Biochemist: The target is an antitoxin from the Enterobacter cloacae complex.

Target sequence: MKSYITVHSCIIGSGNDFEIDYSSDCMHFEKRDKAIKHGLKNQGSDDFNVGVVDDGRLVSLDWMNEVVSSDPDELHKIELAIGLND

Starting nanobody, numbered sequentially: QVQLQESGGGLVQAGGSLRLSCAASGNISSYPRFGWYRQAPGKEREFVASINYVDYTDYADSVKGRFTISRDNAKNTVYLQMNSLKPEDTAVYYCAVRTRPPILGGDYFDYWGQGTQVTVSS

A model of the two together, with the target as the first chain:
Amino acid sequence: MKSYITVHSCIIGSGNDFEIDYSSDCMHFEKRDKAIKHGLKNQGSDDFNVGVVDDGRLVSLDWMNEVVSSDPDELHKIELAIGLND
Amino acid sequence: QVQLQESGGGLVQAGGSLRLSCAASGNISSYPRFGWYRQAPGKEREFVASINYVDYTDYADSVKGRFTISRDNAKNTVYLQMNSLKPEDTAVYYCAVRTRPPILGGDYFDYWGQGTQVTVSS
């Protein structure tokens, strides 16, 4: 069963070396459009993607219905950073 | 595959104003973030301003209150209004775009313009 979350990105650091701090309120939506509306409402100064969650795992990130990442290793790191299964 | 072209640079006296423009080849209304950076001779490129998808803006402390980033989606152009210019603002100014939100290990901005020179005389 798929659900949709918002995954926010904040830049930390300066110069050529920076880190991206990922966060999510981990609110699950049944439809992508509802996650998009939630993300836009709560975006603030960050950027965000919609995260697709399948069976408790983050399986993709997209921006406005276009896939940004489906790399399992990258997604697993983000999954841990946002505490998806805490 | 996004091409950015800056314009509006030039020579201006301290206290003066300039407006930089950044024309984009893609549809800017779909991109999550634009930014302006600058680089003075012998220094590293530094952040100046950014604007995100919902028009929240962020500025370097050194320009806050004097510079304003904006965009006009109809003209497919991003602007930097620079007021109360100081000799320290002398640099090549670059616009940059993020066509997708940032992912681990990547650069924050995907595409960069070639730059426009701004020179502020005392």

Structural biologist: All structures here are modelled, so every effect on binding is a prediction rather than a measurement.

Biochemist: What happens with Y53->W and Y56->N in the binder's CDR2?

Structural biologist: Y53 rests against target L40, W63 and M64, and Y56 against target G44 and S45. Predicted affinity is far lower, with no reliable binding pose. Tryptophan may be too bulky, or asparagine may cover too little surface.

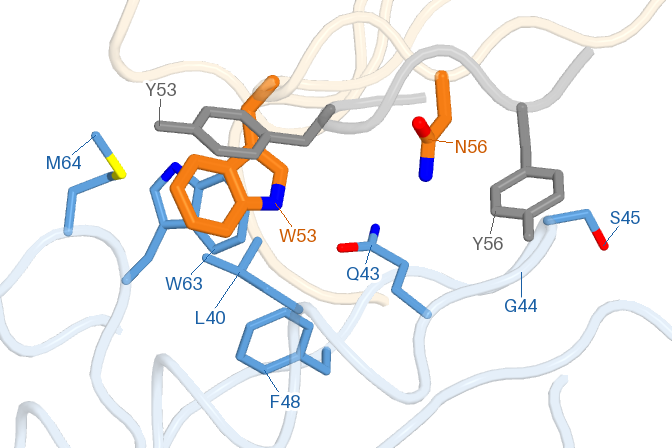
Y53->W and Y56->N near target L40, G44, S45 and W63, with old side chains gray, new ones orange and target residues blue. Throughout, dashed lines are the polar contacts of just the one model drawn; a bond that most other predictions lack is treated as absent in the text.

Biochemist: And L104->M, in CDR3?

Structural biologist: L104 touches target Y22 and K77, and its backbone hydrogen-bonds to Y22. Predicted affinity is essentially unchanged, so the parent sequence stays. Methionine, similarly hydrophobic, keeps both Y22 interactions, and the lost K77 contact seems dispensable.

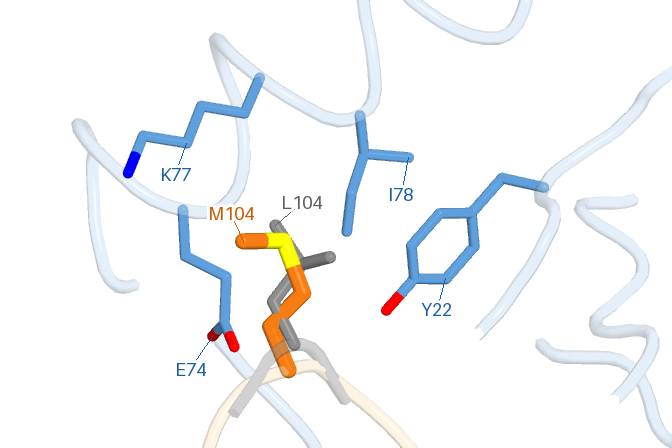
L104->M with target Y22 and K77.

Biochemist: What about L104->R?

Structural biologist: This replaces the same leucine beside target Y22 and K77. The modelled interface improves, and this design becomes the parent sequence. Arginine forms a salt bridge with target E74, while binder P102 and I103 gain backbone hydrogen bonds to target S9 and Y22. Charge pairing probably helps seat the loop.

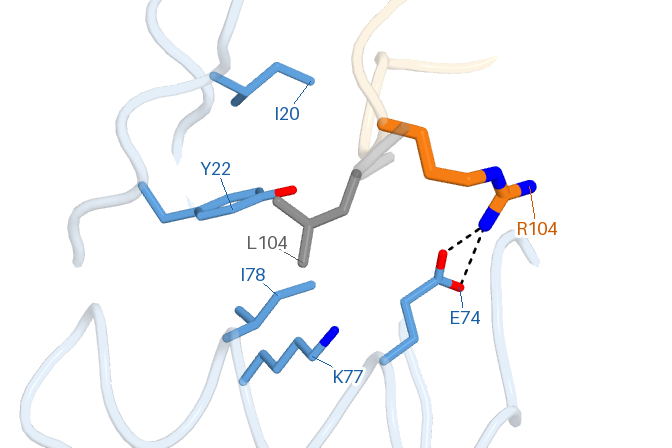
L104->R with target Y22, E74 and K77.

Biochemist: Suppose Y56->K comes with R104->H?

Structural biologist: Y56 lies on target G44 and S45, and R104 pairs with target E74. Predicted affinity is lower. Lysine finds a salt bridge with target D46, but histidine offers E74 a hydrogen bond in place of the charge pair. Binder R33, N52 and V54 also lose contacts along target Q43 to S45, which may outweigh the gains.

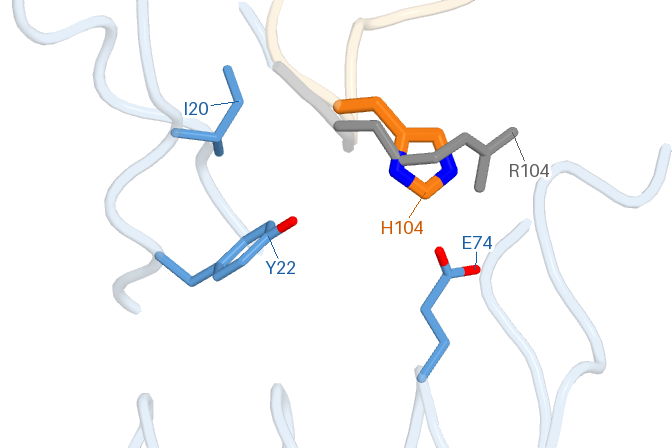
R104->H with target I20, Y22 and E74.

Biochemist: How do R33->H and P101->Y fare?

Structural biologist: R33, in CDR1, hydrogen-bonds to the target's S45 backbone and forms a salt bridge with its D47. P101, in CDR3, nestles against target D47, F48, N49 and W63. The modelled interface deteriorates sharply, leaving no dependable pose. Tyrosine may not fit the proline's niche, though histidine could also contribute.

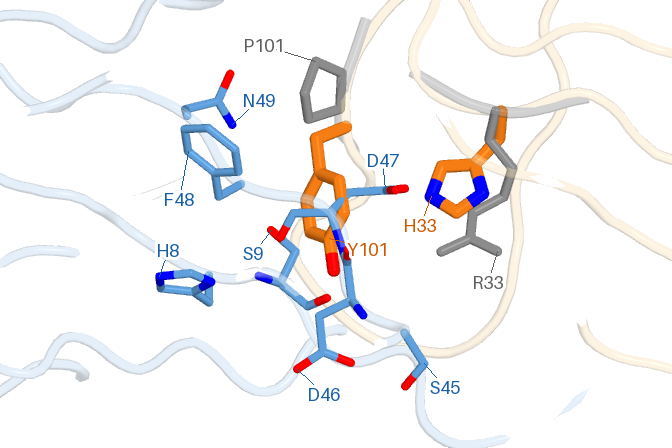
P101->Y and R33->H, overlaid on the parent's pose, near target S45, D47, F48 and N49.

Biochemist: And P101->R with I103->S?

Structural biologist: P101 occupies that same niche, while I103 contacts target V68, S69 and E74 and hydrogen-bonds through its backbone to target Y22. The pair is predicted to destabilize the complex severely, and no convincing pose emerges. Replacing two nonpolar side chains with polar ones plausibly undermines CDR3 packing.

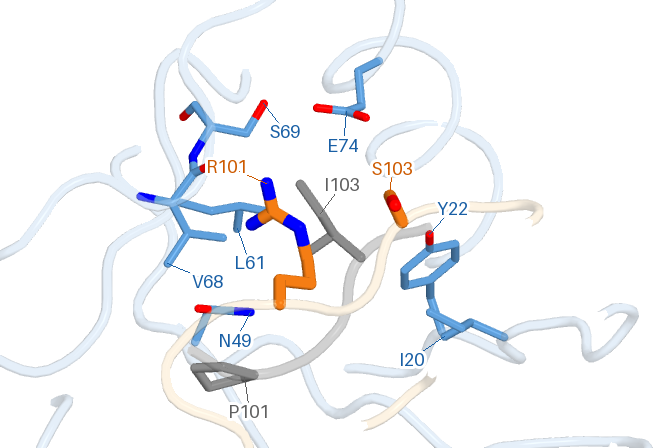
P101->R and I103->S, overlaid on the parent's pose, near target N49, V68 and E74.

Biochemist: What does V54->I do?

Structural biologist: V54, in CDR2, leans on L40 and Q43 of a target helix. The modelled interface is about as good as before, and the parent sequence stands. Isoleucine touches target Q43 and G44, apparently exchanging one contact for another.

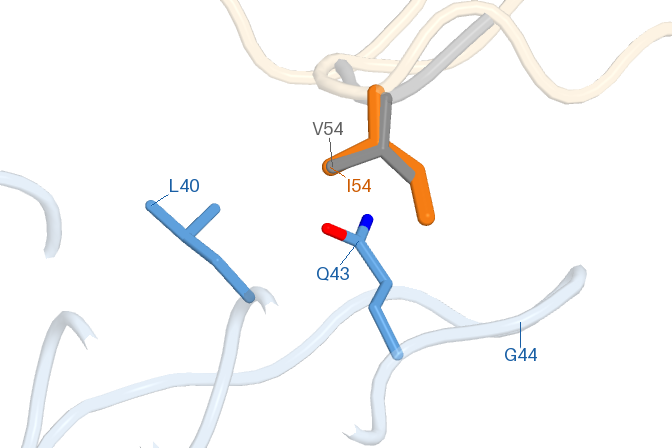
V54->I with target L40, Q43 and G44.

Biochemist: What about R33->Y plus D107->V?

Structural biologist: R33 engages target S45 and D47, whereas D107, in CDR3, only grazes target N16 and F18. Predicted affinity is much lower, without a credible pose. An aromatic ring may crowd position 33, or valine may disturb CDR3.

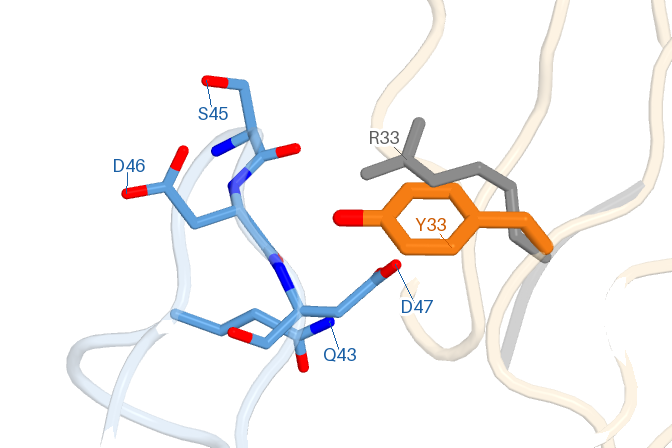
R33->Y, overlaid on the parent's pose, near target S45, D46 and D47.

Biochemist: And G106->L?

Structural biologist: This CDR3 glycine just brushes target G15, N16 and F18. The mutation is predicted to destabilize the complex. Leucine hardly reaches F18, and binder I103 loses its hydrogen bond to target Y22. The loop may need glycine's backbone freedom.

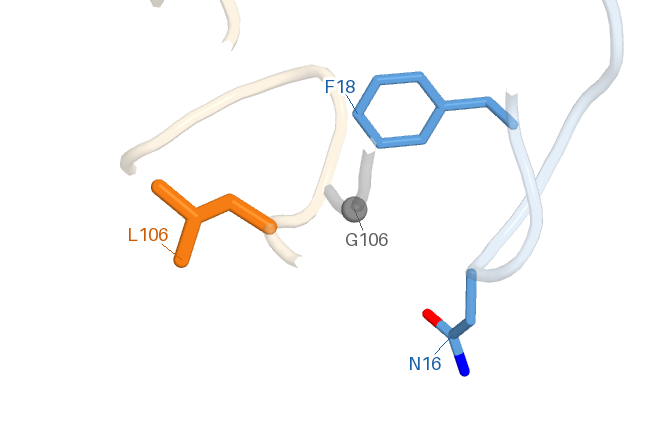
G106->L with target N16 and F18.

Biochemist: How about D107->G alone?

Structural biologist: D107 makes only glancing contact with target N16 and F18. The modelled interface deteriorates. Glycine retains a faint touch on F18, and the contacts offer little explanation; perhaps aspartate supports the loop's shape.

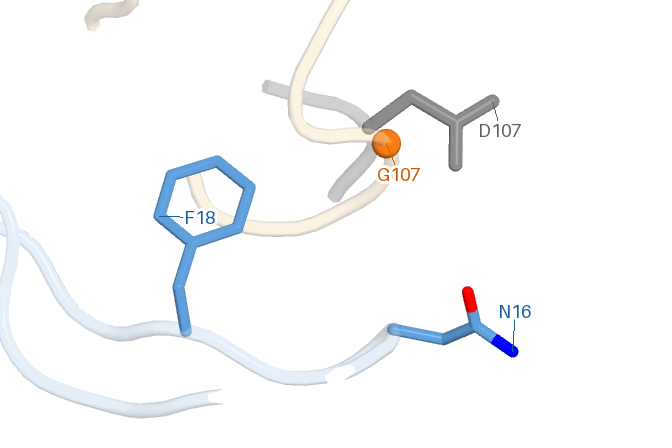
D107->G with target N16 and F18.

Biochemist: What comes of S30->N and Y53->I?

Structural biologist: The S30 backbone, in CDR1, hydrogen-bonds to target W63, and Y53 covers target L40, W63 and M64. Predicted affinity is higher, so both mutations enter the parent sequence. Asparagine keeps the hydrogen bond and adds contact with M64, while isoleucine retains L40 and W63. They may share this hydrophobic patch more comfortably, but neither can be credited alone.

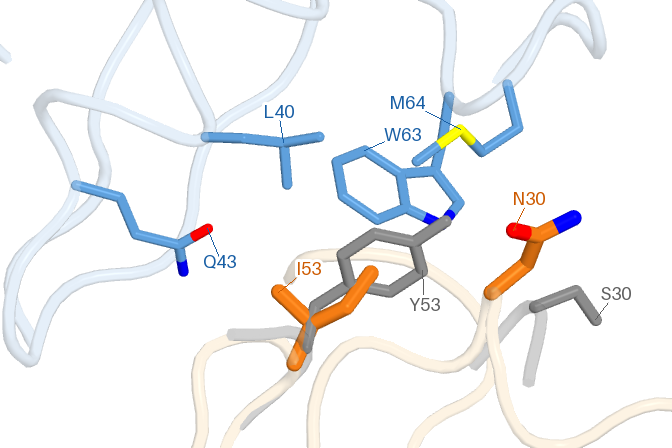
Y53->I and S30->N with target L40, W63 and M64.

Biochemist: And R33->V by itself?

Structural biologist: R33 still has its hydrogen bond to target S45 and salt bridge with target D47. Predicted affinity holds level, and arginine stays. Valine scarcely meets D47, while binder P101 and P102 gain packing against target D47 and F18, respectively. Arginine's polar contacts therefore look replaceable.

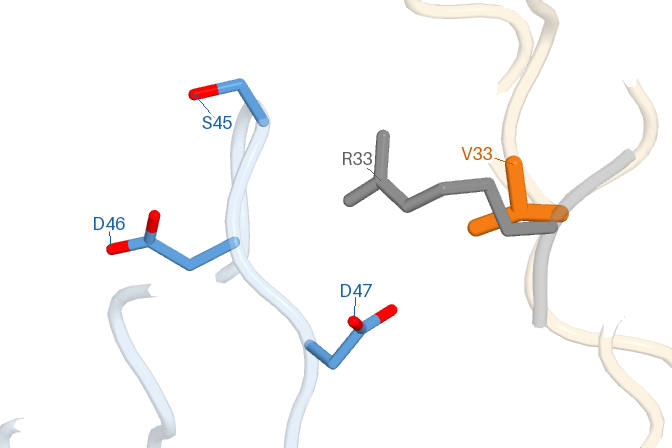
R33->V with target S45, D46 and D47.

Biochemist: What of N30->I with N52->S?

Structural biologist: N30 contacts target W63 and M64, and N52, in CDR2, hydrogen-bonds to the backbone of target G44. Together the mutations are predicted to destabilize the complex. Isoleucine preserves the position 30 contacts, but serine only skims target Q43. It may be too short to supply the G44 bond.

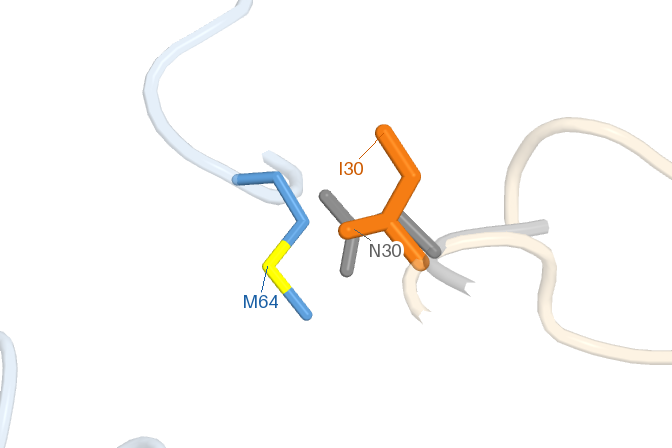
N30->I with target M64.

Biochemist: And P101->W with P102->R?

Structural biologist: P101 sits against target F48, N49 and W63. P102 contacts target I11, I20 and D47, with a backbone hydrogen bond to target S9. The modelled interface deteriorates drastically, and no pose is trustworthy. Two large residues may overcrowd the site, with arginine also placing charge near hydrophobic side chains.

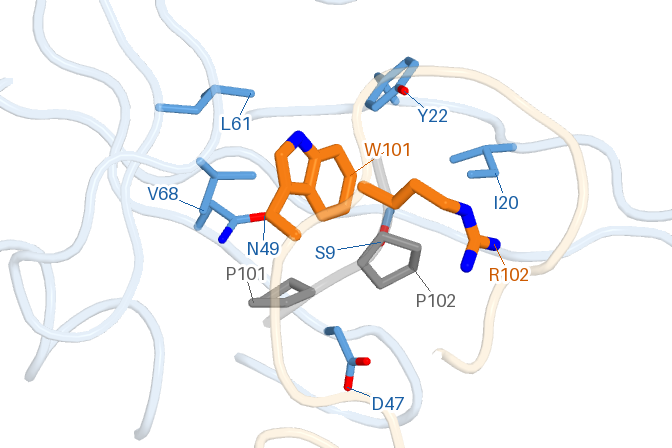
P101->W and P102->R with target S9, I20, D47 and N49.

Biochemist: How does G106->L behave in the current parent sequence?

Structural biologist: The glycine still lies at the fringe of target G15, N16 and F18. Predicted affinity is lower here too. Leucine makes no lasting target contact, although binder R98 gains a salt bridge with target D47. A loop preference for glycine would fit both results.

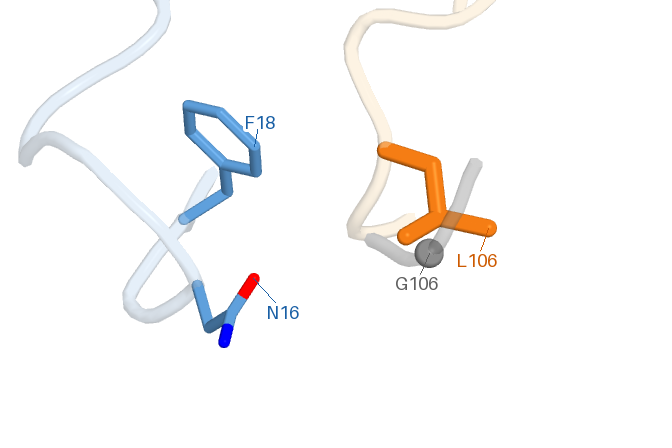
G106->L beside target N16 and F18.

Biochemist: What about P32->Y and V54->L?

Structural biologist: P32, in CDR1, rests on target W63, and V54 on target L40 and Q43. This combination is predicted to destabilize the complex greatly, leaving the pose unresolved. Since position 54 tolerates isoleucine, the bulky tyrosine is a suspect, though leucine's different branching could matter.

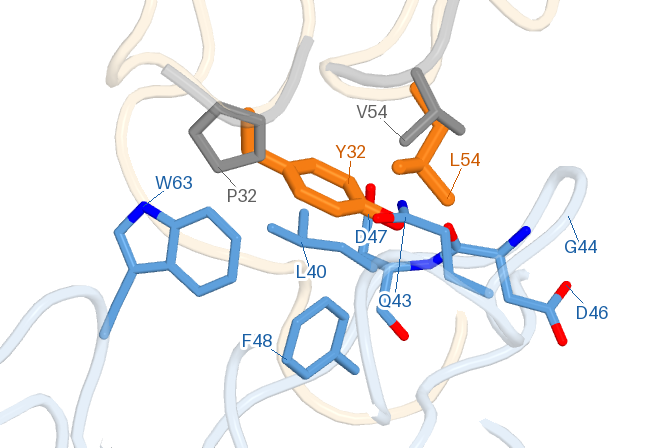
P32->Y and V54->L, overlaid on the parent's pose, near target L40, Q43 and W63.

Biochemist: And P102->L?

Structural biologist: P102 touches target I11, I20 and D47 and hydrogen-bonds to target S9. Predicted affinity is far higher, making this the parent sequence. Leucine packs against target I11 and F18, keeps the S9 bond and adds a backbone hydrogen bond to D47. That aspartate also switches its salt bridge from binder R33 to R98. Unlike proline, leucine has a backbone NH to donate, which may explain the gain together with its hydrophobic reach.

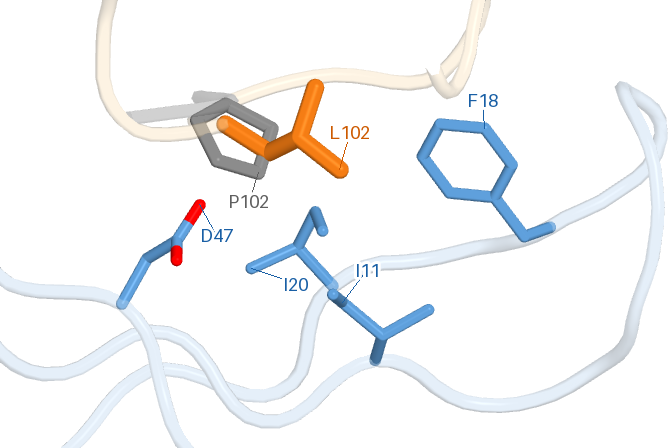
P102->L with target I11, F18, I20 and D47.

Biochemist: What happens with R33->P and Y56->F?

Structural biologist: R33 now hydrogen-bonds only to target S45, and Y56 lies over target G44 and S45. The modelled interface deteriorates badly, with no well-defined pose. Proline may distort the binder's backbone, although losing tyrosine's hydroxyl could contribute.

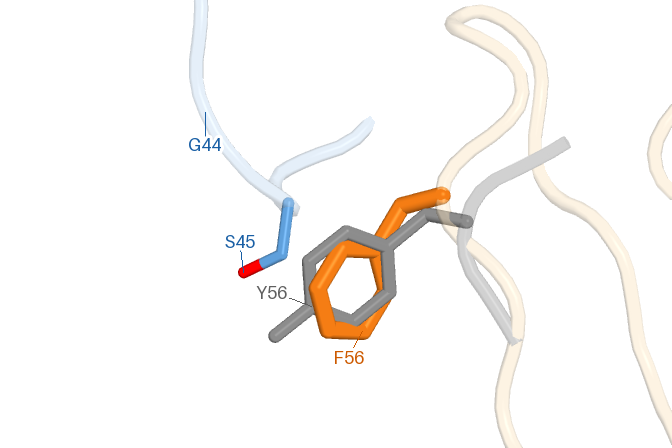
Y56->F with target G44 and S45.

Biochemist: And P32->V with R33->K?

Structural biologist: P32 by now only brushes target D47 and W63, and R33 holds its bond to target S45. The pair is predicted to stabilize the complex and joins the parent sequence. Valine packs against W63, while lysine hardly contacts S45. Renewed hydrophobic packing is a plausible cause, but the two effects cannot be separated.

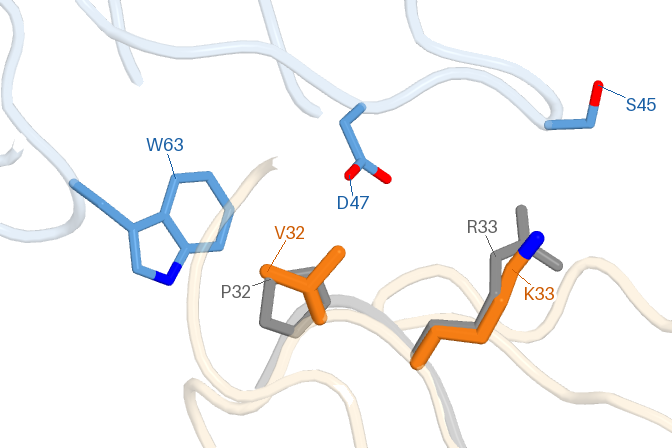
P32->V and R33->K with target S45, D47 and W63.

Biochemist: Which design is best overall?

Structural biologist: The one combining S30->N, P32->V, R33->K, Y53->I, P102->L and L104->R. Its modelled interface is confidently placed, and its predicted affinity is far higher than the starting nanobody's.

Final sequence: QVQLQESGGGLVQAGGSLRLSCAASGNISNYVKFGWYRQAPGKEREFVASINIVDYTDYADSVKGRFTISRDNAKNTVYLQMNSLKPEDTAVYYCAVRTRPLIRGGDYFDYWGQGTQVTVSS

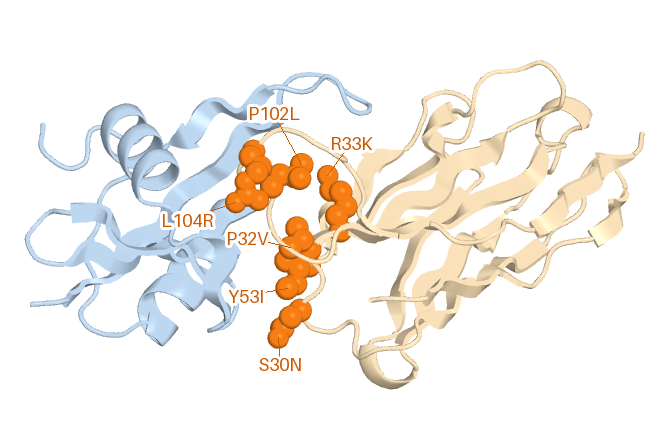
The whole final complex, with the target pale blue, the binder pale orange and side chains differing from the start as orange spheres.

Biochemist: So what does this target want from a binder?

Structural biologist: The predictions favor compact nonpolar residues around target W63, supplied by binder V32, I53 and P101, with N30 hydrogen-bonding alongside. In CDR3, they favor leucine at 102, against target I11 and F18, and backbone hydrogen bonds from binder 102 and 103 to target S9, D47 and Y22. Binder I103 packs against target L61 and V68, and Y108 against I11 and F18. Arginines at binder 98 and 104 complement target D47 and E74. In CDR2, binder N52, V54 and Y56 hold the target's L40 to S45 stretch.

The predictions argue against leucine at binder 106 and glycine at 107, despite how little those positions touch. Bulky residues at 32 or 101, aromatics or proline at 33, and replacements of Y56 also look risky, though that evidence comes entirely from paired mutations.